Student: The target is Stage II sporulation protein AA, the anti-sigma F factor antagonist from Bacillaceae: MFTYDINVESPDKATVLFSGDIDIDGTEIMAEEIPSKLHGYDKIEFNFKGVYFLDSTGIGLFMKLVEQVKEQGIEVSITNINEDVNELFELLQIPKILGEDLFQ

The starting antibody Fv, numbered sequentially along each chain, is: VH: EVQLVQSGAEVKEPGSSVKVSCKASGGTFGAYIISWVRQAPGQGLEWMGVIFIFFDYANYAQKFQGRVTITADESTTTVYMELSSLRSDDTALYYCARLNIYFRPGHPYYIFFDPWGQGTLVTVSS VL: AIRMTQSPSSLSASVGDRVTITCRASQSIKNYLNWYQQKPGKAPKVLIYGASNLKSGVPSRFSGSGSGTDFTLTISRLQPEDFATYYCQQYPTLPFSFGGGTKVEIK

Structure prediction before any mutation:
Amino acid sequence: MFTYDINVESPDKATVLFSGDIDIDGTEIMAEEIPSKLHGYDKIEFNFKGVYFLDSTGIGLFMKLVEQVKEQGIEVSITNINEDVNELFELLQIPKILGEDLFQ
Amino acid sequence: EVQLVQSGAEVKEPGSSVKVSCKASGGTFGAYIISWVRQAPGQGLEWMGVIFIFFDYANYAQKFQGRVTITADESTTTVYMELSSLRSDDTALYYCARLNIYFRPGHPYYIFFDPWGQGTLVTVSS
Amino acid sequence: AIRMTQSPSSLSASVGDRVTITCRASQSIKNYLNWYQQKPGKAPKVLIYGASNLKSGVPSRFSGSGSGTDFTLTISRLQPEDFATYYCQQYPTLPFSFGGGTKVEIK
Repeated sequence: MFTYDINVESPDKATVLFSGDIDIDGTEIMAEEIPSKLHGYDKIEFNFKGVYFLDSTGIGLFMKLVEQVKEQGIEVSITNINEDVNELFELLQIPKILGEDLFQ
Repeated sequence: EVQLVQSGAEVKEPGSSVKVSCKASGGTFGAYIISWVRQAPGQGLEWMGVIFIFFDYANYAQKFQGRVTITADESTTTVYMELSSLRSDDTALYYCARLNIYFRPGHPYYIFFDPWGQGTLVTVSS
Repeated sequence: AIRMTQSPSSLSASVGDRVTITCRASQSIKNYLNWYQQKPGKAPKVLIYGASNLKSGVPSRFSGSGSGTDFTLTISRLQPEDFATYYCQQYPTLPFSFGGGTKVEIK
């Protein structure tokens, strides 16, 4: 089951904490619900600490979400990517597609 | 359930181009990662490249760089592979296949092709 | 690029036999290797992913083992429907590459 929390860090920054399984079942949440709640921030952190499962559909949905948020002029960072996920993302050139500086 | 259905067989002259289609159904098309893999007669499988559909971003095996173009059309849920400057050793069965990725924290990641299209035979006359 | 070497290139066996197919990578690929089955006129089908994990719906007579550079696919009790060509495939490095295949013929 996929869930998220939005933690407001300051008036201009929030953290989106992902929890559970990021897969096809998260389509509406990733494509519509989360983007609708991020207006007005200058900085958004997407945090993977609570992610228990990630598949190729979920990766695609997340990449689309990042681009939608960047198109709003929001600075994006991506955090708590463990070493194995980082190896996977490097193999698939995801930092090259989304921007190397997002991955911290 | 994802299904991939490819266009029919083609016979081409040397020096021409071919464009093979791969229509996807099921799931969210834009989230798919689609590869092309070919198989010459009596030979093994050779990976050609991959596309991330949402970004129209493709990566190609160096052997095919400059001759292959992989694109997607979201309105028709179709991926295309175009191979130019055809020669007789390009005669092969061409497959599209979805790249599956699975990851759980504390476990290795997994990447494999499932499903595959039925294949498209491209014959380059000598 | 990582070269994958399969052996044997072909074999003949009887129904009920134990069949072993090997795959060697030109450098360590940890356990990041898949096995595919391809029947004549059909697309390949994944049997085993990550060296040893059986794909859902694949009969339990199929098993995989190995890590590093040397990998084995075993069919414990060969059935008539197992007549096919088998391919290994590495995935830690682009371009993805396949072994040359092992054709299994029923005696």

Tutor: All structures and binding effects here are computed, not measured.

Student: Suppose heavy Y109T is introduced. What happens to binding?

Tutor: It is predicted to weaken. Heavy Y109, in CDR-H3, packs against the target's helical residues E87 and L88, whereas threonine only grazes target D84 and L88. Heavy F52 also loses contact with target M63 and I97. Threonine is probably too short to replace the ring. The starting design remains the template, the best so far on which each edit is made.

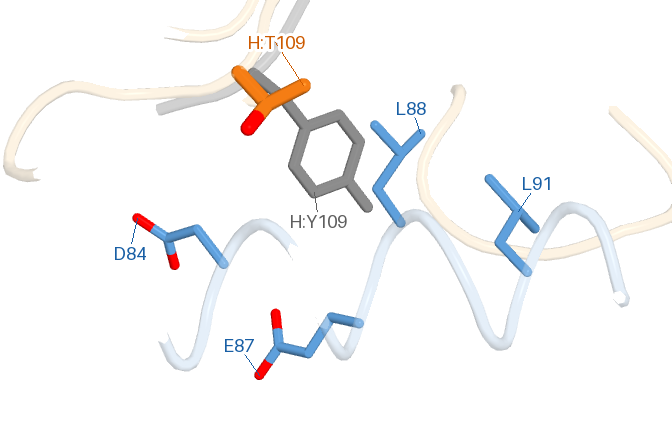
Heavy Y109T beside target E87 and L88, with the old side chain gray, the new one orange and target residues blue. These views use one predicted model apiece and draw its polar contacts as dashes; the text goes by what most predictions agree on, which may be fewer bonds.

Student: Does heavy L99S reduce the hold on the target?

Tutor: Yes, the modelled hold is reduced, so leucine stays. The backbone of heavy L99 hydrogen-bonds to target S56, and with serine that bond is lost. Since serine offers the same backbone atoms, the bulkier leucine may be helping to position CDR-H3.

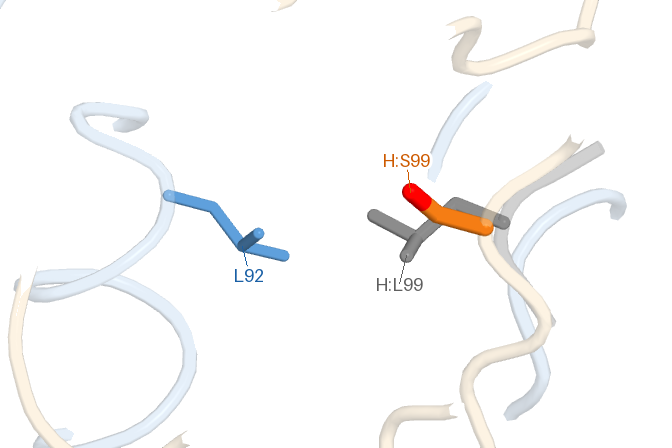
Heavy L99S near target L92.

Student: How does heavy T28Y + heavy Y109F alter the interaction?

Tutor: Its predicted strength is essentially unaltered. Heavy T28, in CDR-H1, only brushes target I24 and T27, while tyrosine packs on target L61. Heavy F109 retains target E87 and L88 and adds L91, which light L94 stops touching. Contacts shift without a net benefit, and neither edit is kept.

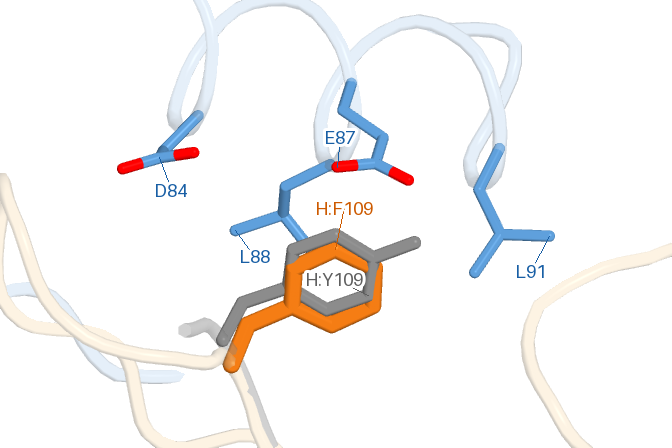
Heavy Y109F with target E87, L88 and L91.

Student: What if light L94Q is introduced?

Tutor: Little change is expected. This CDR-L3 leucine packs on target L91, and glutamine instead hydrogen-bonds to that residue's backbone. Light F96 takes up packing on target L91, while heavy N59 loses its hydrogen bond to target Q93. These exchanges seem to balance, and the template stands.

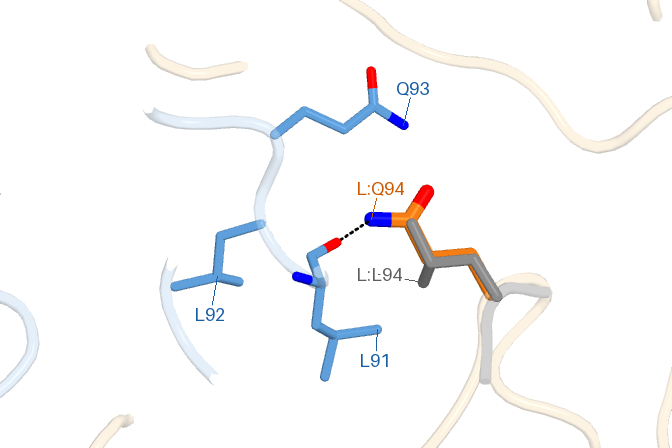
Light L94Q next to target L91, L92 and Q93.

Student: Does heavy F54V loosen the hold?

Tutor: No, the predicted hold is about the same. Heavy F54, in CDR-H2, lies against G60 and K64 on a target helix, and valine rests on M63 and K64 of the same helix. The ring appears dispensable, but valine offers no advantage and is not adopted.

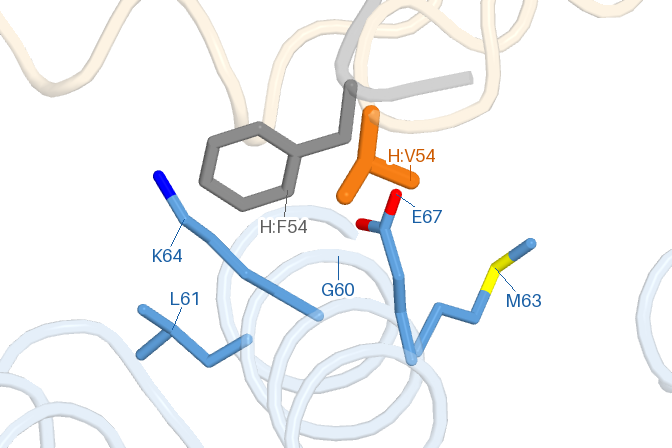
Heavy F54V with target G60, M63 and K64.

Student: State how heavy I33V + heavy F103G affects the interaction.

Tutor: The computed interaction is about as strong as before. Heavy position 33 gives up a faint contact with target S56. Glycine at heavy 103 loses the ring's packing on target L54, N82, D84 and V85, but preserves the backbone-to-backbone hydrogen bond with L54.

Student: How can so much packing go at no apparent cost?

Tutor: Neighbors may compensate. Heavy P105 now packs on target N82 and V85, and the heavy G106 backbone bonds to N82, although heavy F52 and I101 lose some contacts. The template is unchanged.

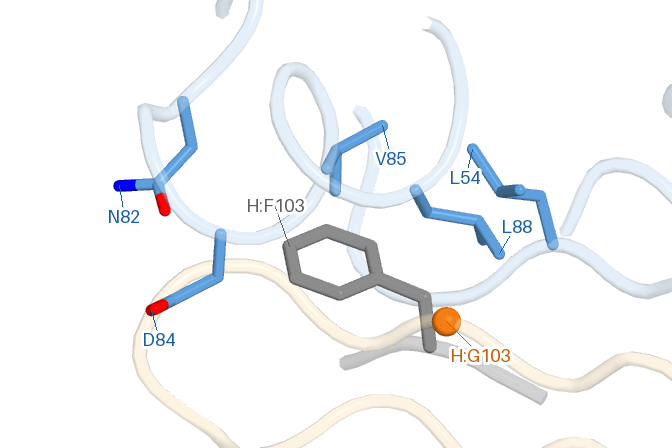
Heavy F103G among target L54, N82, D84 and V85.

Student: Suppose we introduce heavy R104D + heavy G106L. What follows?

Tutor: Binding is predicted to weaken, and both edits are dropped. Heavy R104 packs on F53 in a target loop, while the short aspartate hardly reaches target Y52 or F53. Heavy 106 has no steady target contact as either residue. Lost packing could be responsible, or leucine could restrict a turn that needs glycine; this pair cannot separate the two.

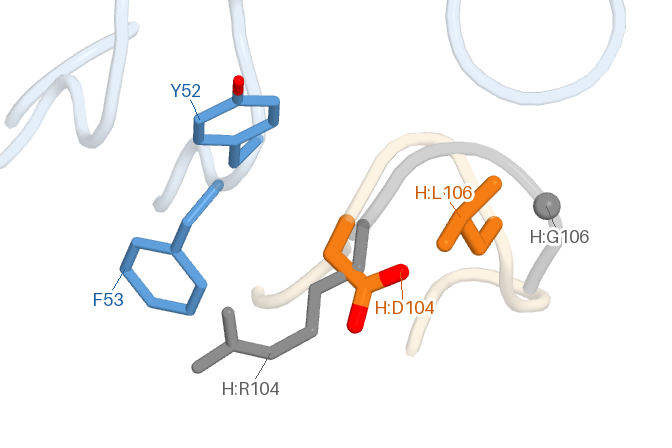
Heavy R104D + heavy G106L near target Y52 and F53.

Student: Does heavy F54H reduce the hold?

Tutor: No, the predicted hold becomes firmer. Histidine gives up phenylalanine's contact with target G60, still packs on K64 and adds a hydrogen bond to E67. Heavy F52 also gains packing on target I94. A polar ring plausibly suits these charged helix residues, supplying a bond that neither phenylalanine nor valine can. This design becomes the template.

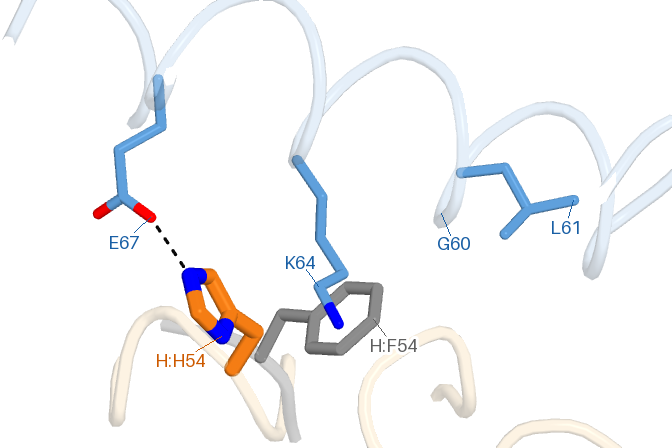
Heavy F54H with target G60, K64 and E67.

Student: How does heavy A31T change the interaction?

Tutor: The modelled interaction is enhanced. In the current template, this CDR-H1 alanine packs on target G60, and threonine covers both G60 and L61. Glycine leaves room on the helix surface, which the slightly larger, branched side chain probably fills better. Heavy T31 joins H54 in the template.

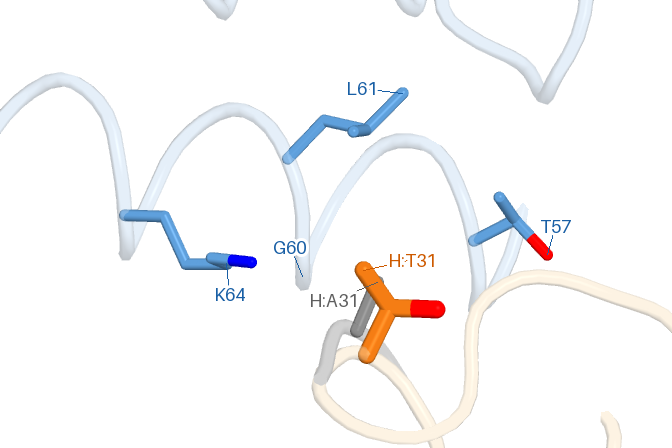
Heavy A31T against target G60 and L61.

Student: What happens with heavy T28I + heavy F103I?

Tutor: Binding is expected to improve. Heavy T28 only skims target T57, whereas isoleucine packs on target I24 and T27. Heavy I103 keeps the backbone bond to target L54 and the packing on L54, D84 and V85, trading N82 for L88. Heavy P105 gains target L54, N82 and V85.

Student: Which edit deserves the credit?

Tutor: Neither is isolated, so we cannot say. Both put a branched hydrophobic side chain against nonpolar target surface, which may explain the gain. Both enter the template.

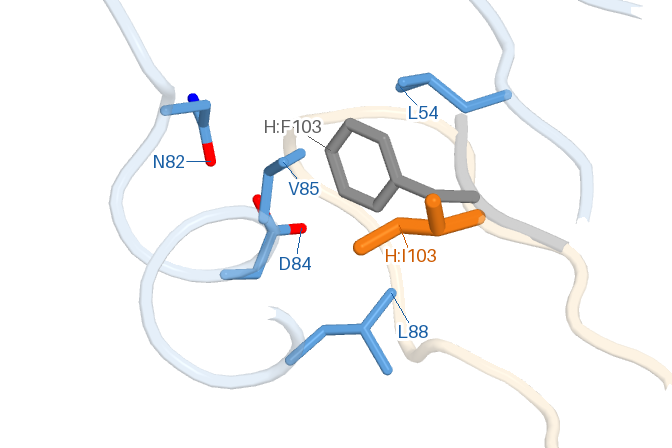
Heavy F103I among target L54, D84, V85 and L88.

Student: Does heavy Y57F + heavy Y109F weaken the hold?

Tutor: No, the computed hold hardly moves. Heavy Y57, in CDR-H2, hydrogen-bonds to target Q93 and packs on Q93 and I97. Phenylalanine loses the bond but keeps the packing and adds target K96. Heavy F109 again adds target L91, while heavy I101 loses target I59. Both tyrosines stay.

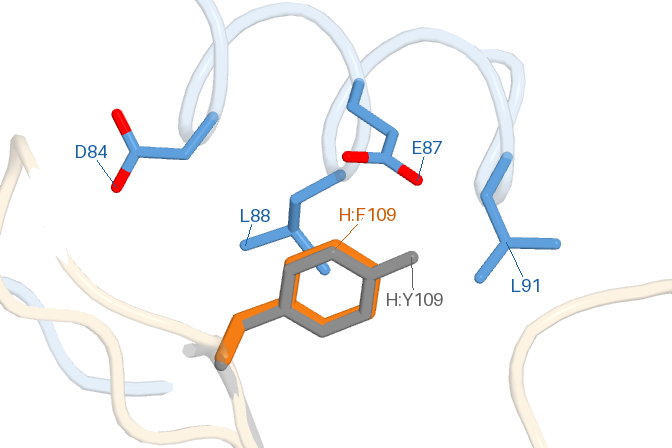
Heavy Y109F beside target E87, L88 and L91.

Student: State what heavy Y109F does alone.

Tutor: It leaves predicted binding much the same, and is not kept. The ring still covers target E87 and L88 and extends to L91. Heavy N59 gains a hydrogen bond to target Q93, and heavy I101 again loses target I59. Set against threonine, this suggests that the ring matters more than its hydroxyl.

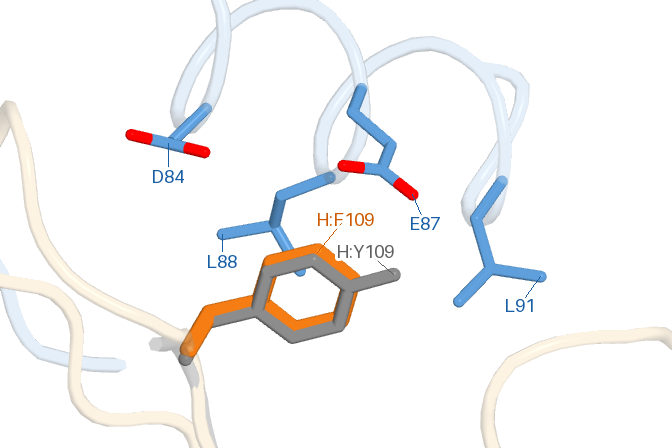
Heavy Y109F with target D84, E87, L88 and L91.

Student: Suppose heavy Y57M is introduced. How does binding respond?

Tutor: Probably with little change, by prediction. Methionine packs on target I97 but loses tyrosine's bond and packing with Q93. Heavy N59 bonds to that glutamine instead, perhaps compensating, while heavy F55 loses target K64. The template keeps tyrosine.

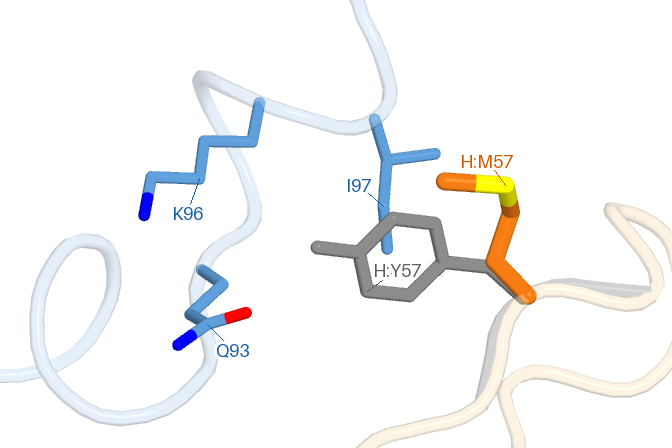
Heavy Y57M near target Q93 and I97.

Student: Does heavy Y57F by itself reduce the hold?

Tutor: No, the modelled hold is essentially unaffected, so the template stands. The hydrogen bond to target Q93 goes, and the ring packs on Q93, K96 and I97. Tyrosine, methionine and phenylalanine all cover target I97, suggesting that this hydrophobic contact counts for more than the hydroxyl.

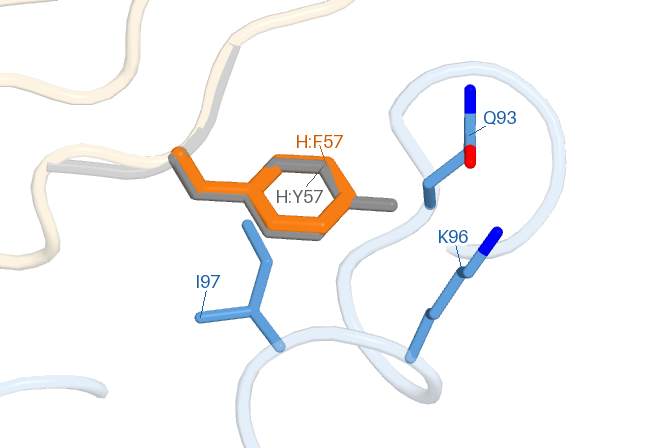
Heavy Y57F with target Q93, K96 and I97.

Student: How does heavy I111V + light K30R alter the interaction?

Tutor: Its predicted strength stays about level. Shortening heavy I111, in CDR-H3, leaves only a faint touch where it packed on target L88. In CDR-L1, arginine preserves light K30's salt bridge to target E87. Hydrogen bonds appear from heavy Y109 to target E87 and heavy N59 to target Q93, possibly offsetting the lost packing. Neither edit is retained.

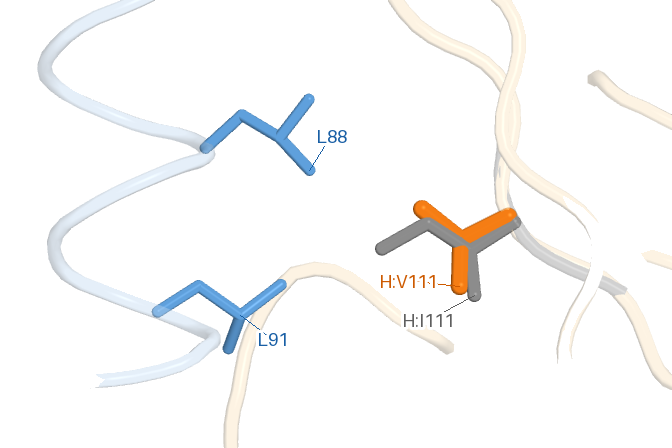
Heavy I111V near target L88 and L91.

Student: What if heavy Y109S is introduced?

Tutor: Binding is expected to weaken, so tyrosine stays. Its packing on target E87 and L88 gives way to glancing contact with D84 and L88. Heavy I103 loses target D84, and heavy G106 loses its backbone bond to target N82, though heavy N59 gains a bond to target Q93. As with threonine, a small polar side chain seems unable to cover this helix.

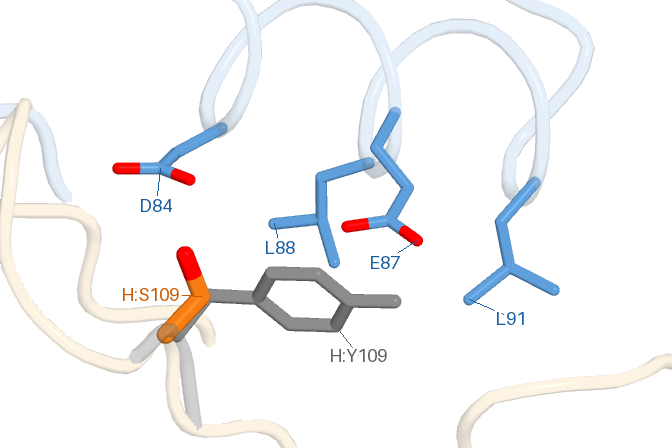
Heavy Y109S beside target D84, E87 and L88.

Student: Does heavy I101A reduce the hold?

Tutor: No, the predicted hold is about the same. This CDR-H3 alanine keeps the backbone hydrogen bonds to target S56 but loses isoleucine's packing on S56, I59, L88 and L92. Heavy L99 picks up target L92 and heavy N59 engages target Q93, while heavy F52 loses target M63 and I94. The contacts do not fully explain this tolerance, though the backbone may carry the position. Isoleucine stays.

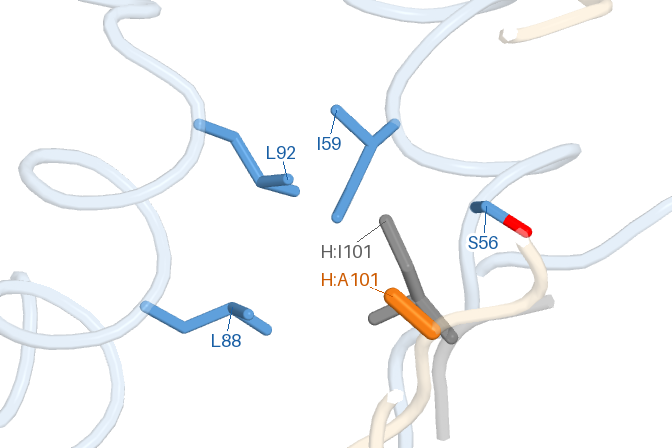
Heavy I101A among target S56, I59, L88 and L92.

Student: Which design is best overall?

Tutor: The one carrying heavy T28I + A31T + F54H + F103I, with the light chain unchanged. It is predicted to bind far better than the start, and its modelled interface is confident. Its sequence is: VH: EVQLVQSGAEVKEPGSSVKVSCKASGGIFGTYIISWVRQAPGQGLEWMGVIFIHFDYANYAQKFQGRVTITADESTTTVYMELSSLRSDDTALYYCARLNIYIRPGHPYYIFFDPWGQGTLVTVSS VL: AIRMTQSPSSLSASVGDRVTITCRASQSIKNYLNWYQQKPGKAPKVLIYGASNLKSGVPSRFSGSGSGTDFTLTISRLQPEDFATYYCQQYPTLPFSFGGGTKVEIK

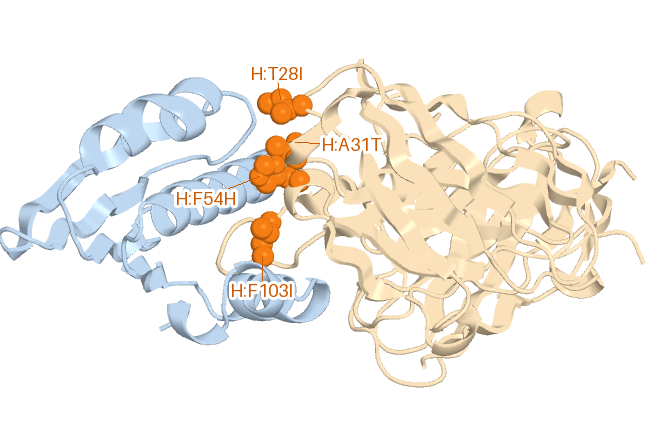
The final complex, with the target pale blue, the binder pale orange and side chains that differ from the start as orange spheres.

Student: What does this target want from a binder?

Tutor: The predictions favor a CDR-H3 whose backbone bonds to target S56 and L54 through heavy 101 and 103, where smaller side chains are tolerated. They favor an aromatic ring at heavy 109 over target E87 and L88, a polar ring at heavy 54 bonding to target E67, and threonine at heavy 31 against target G60 and L61. Isoleucines at heavy 28 and 103 are favored as a pair.

Heavy F52 and F55 cover the hydrophobic patch around target M63 and I97, though neither is tested by an edit. Heavy 57 accepts several large side chains that reach target I97, and lysine or arginine at light 30 pairs with target E87.

The predictions argue against small polar residues at heavy 109, serine at heavy 99, and heavy R104D + G106L together. They also caution against judging an edit by a single new contact, since gains at one position often come with losses at another.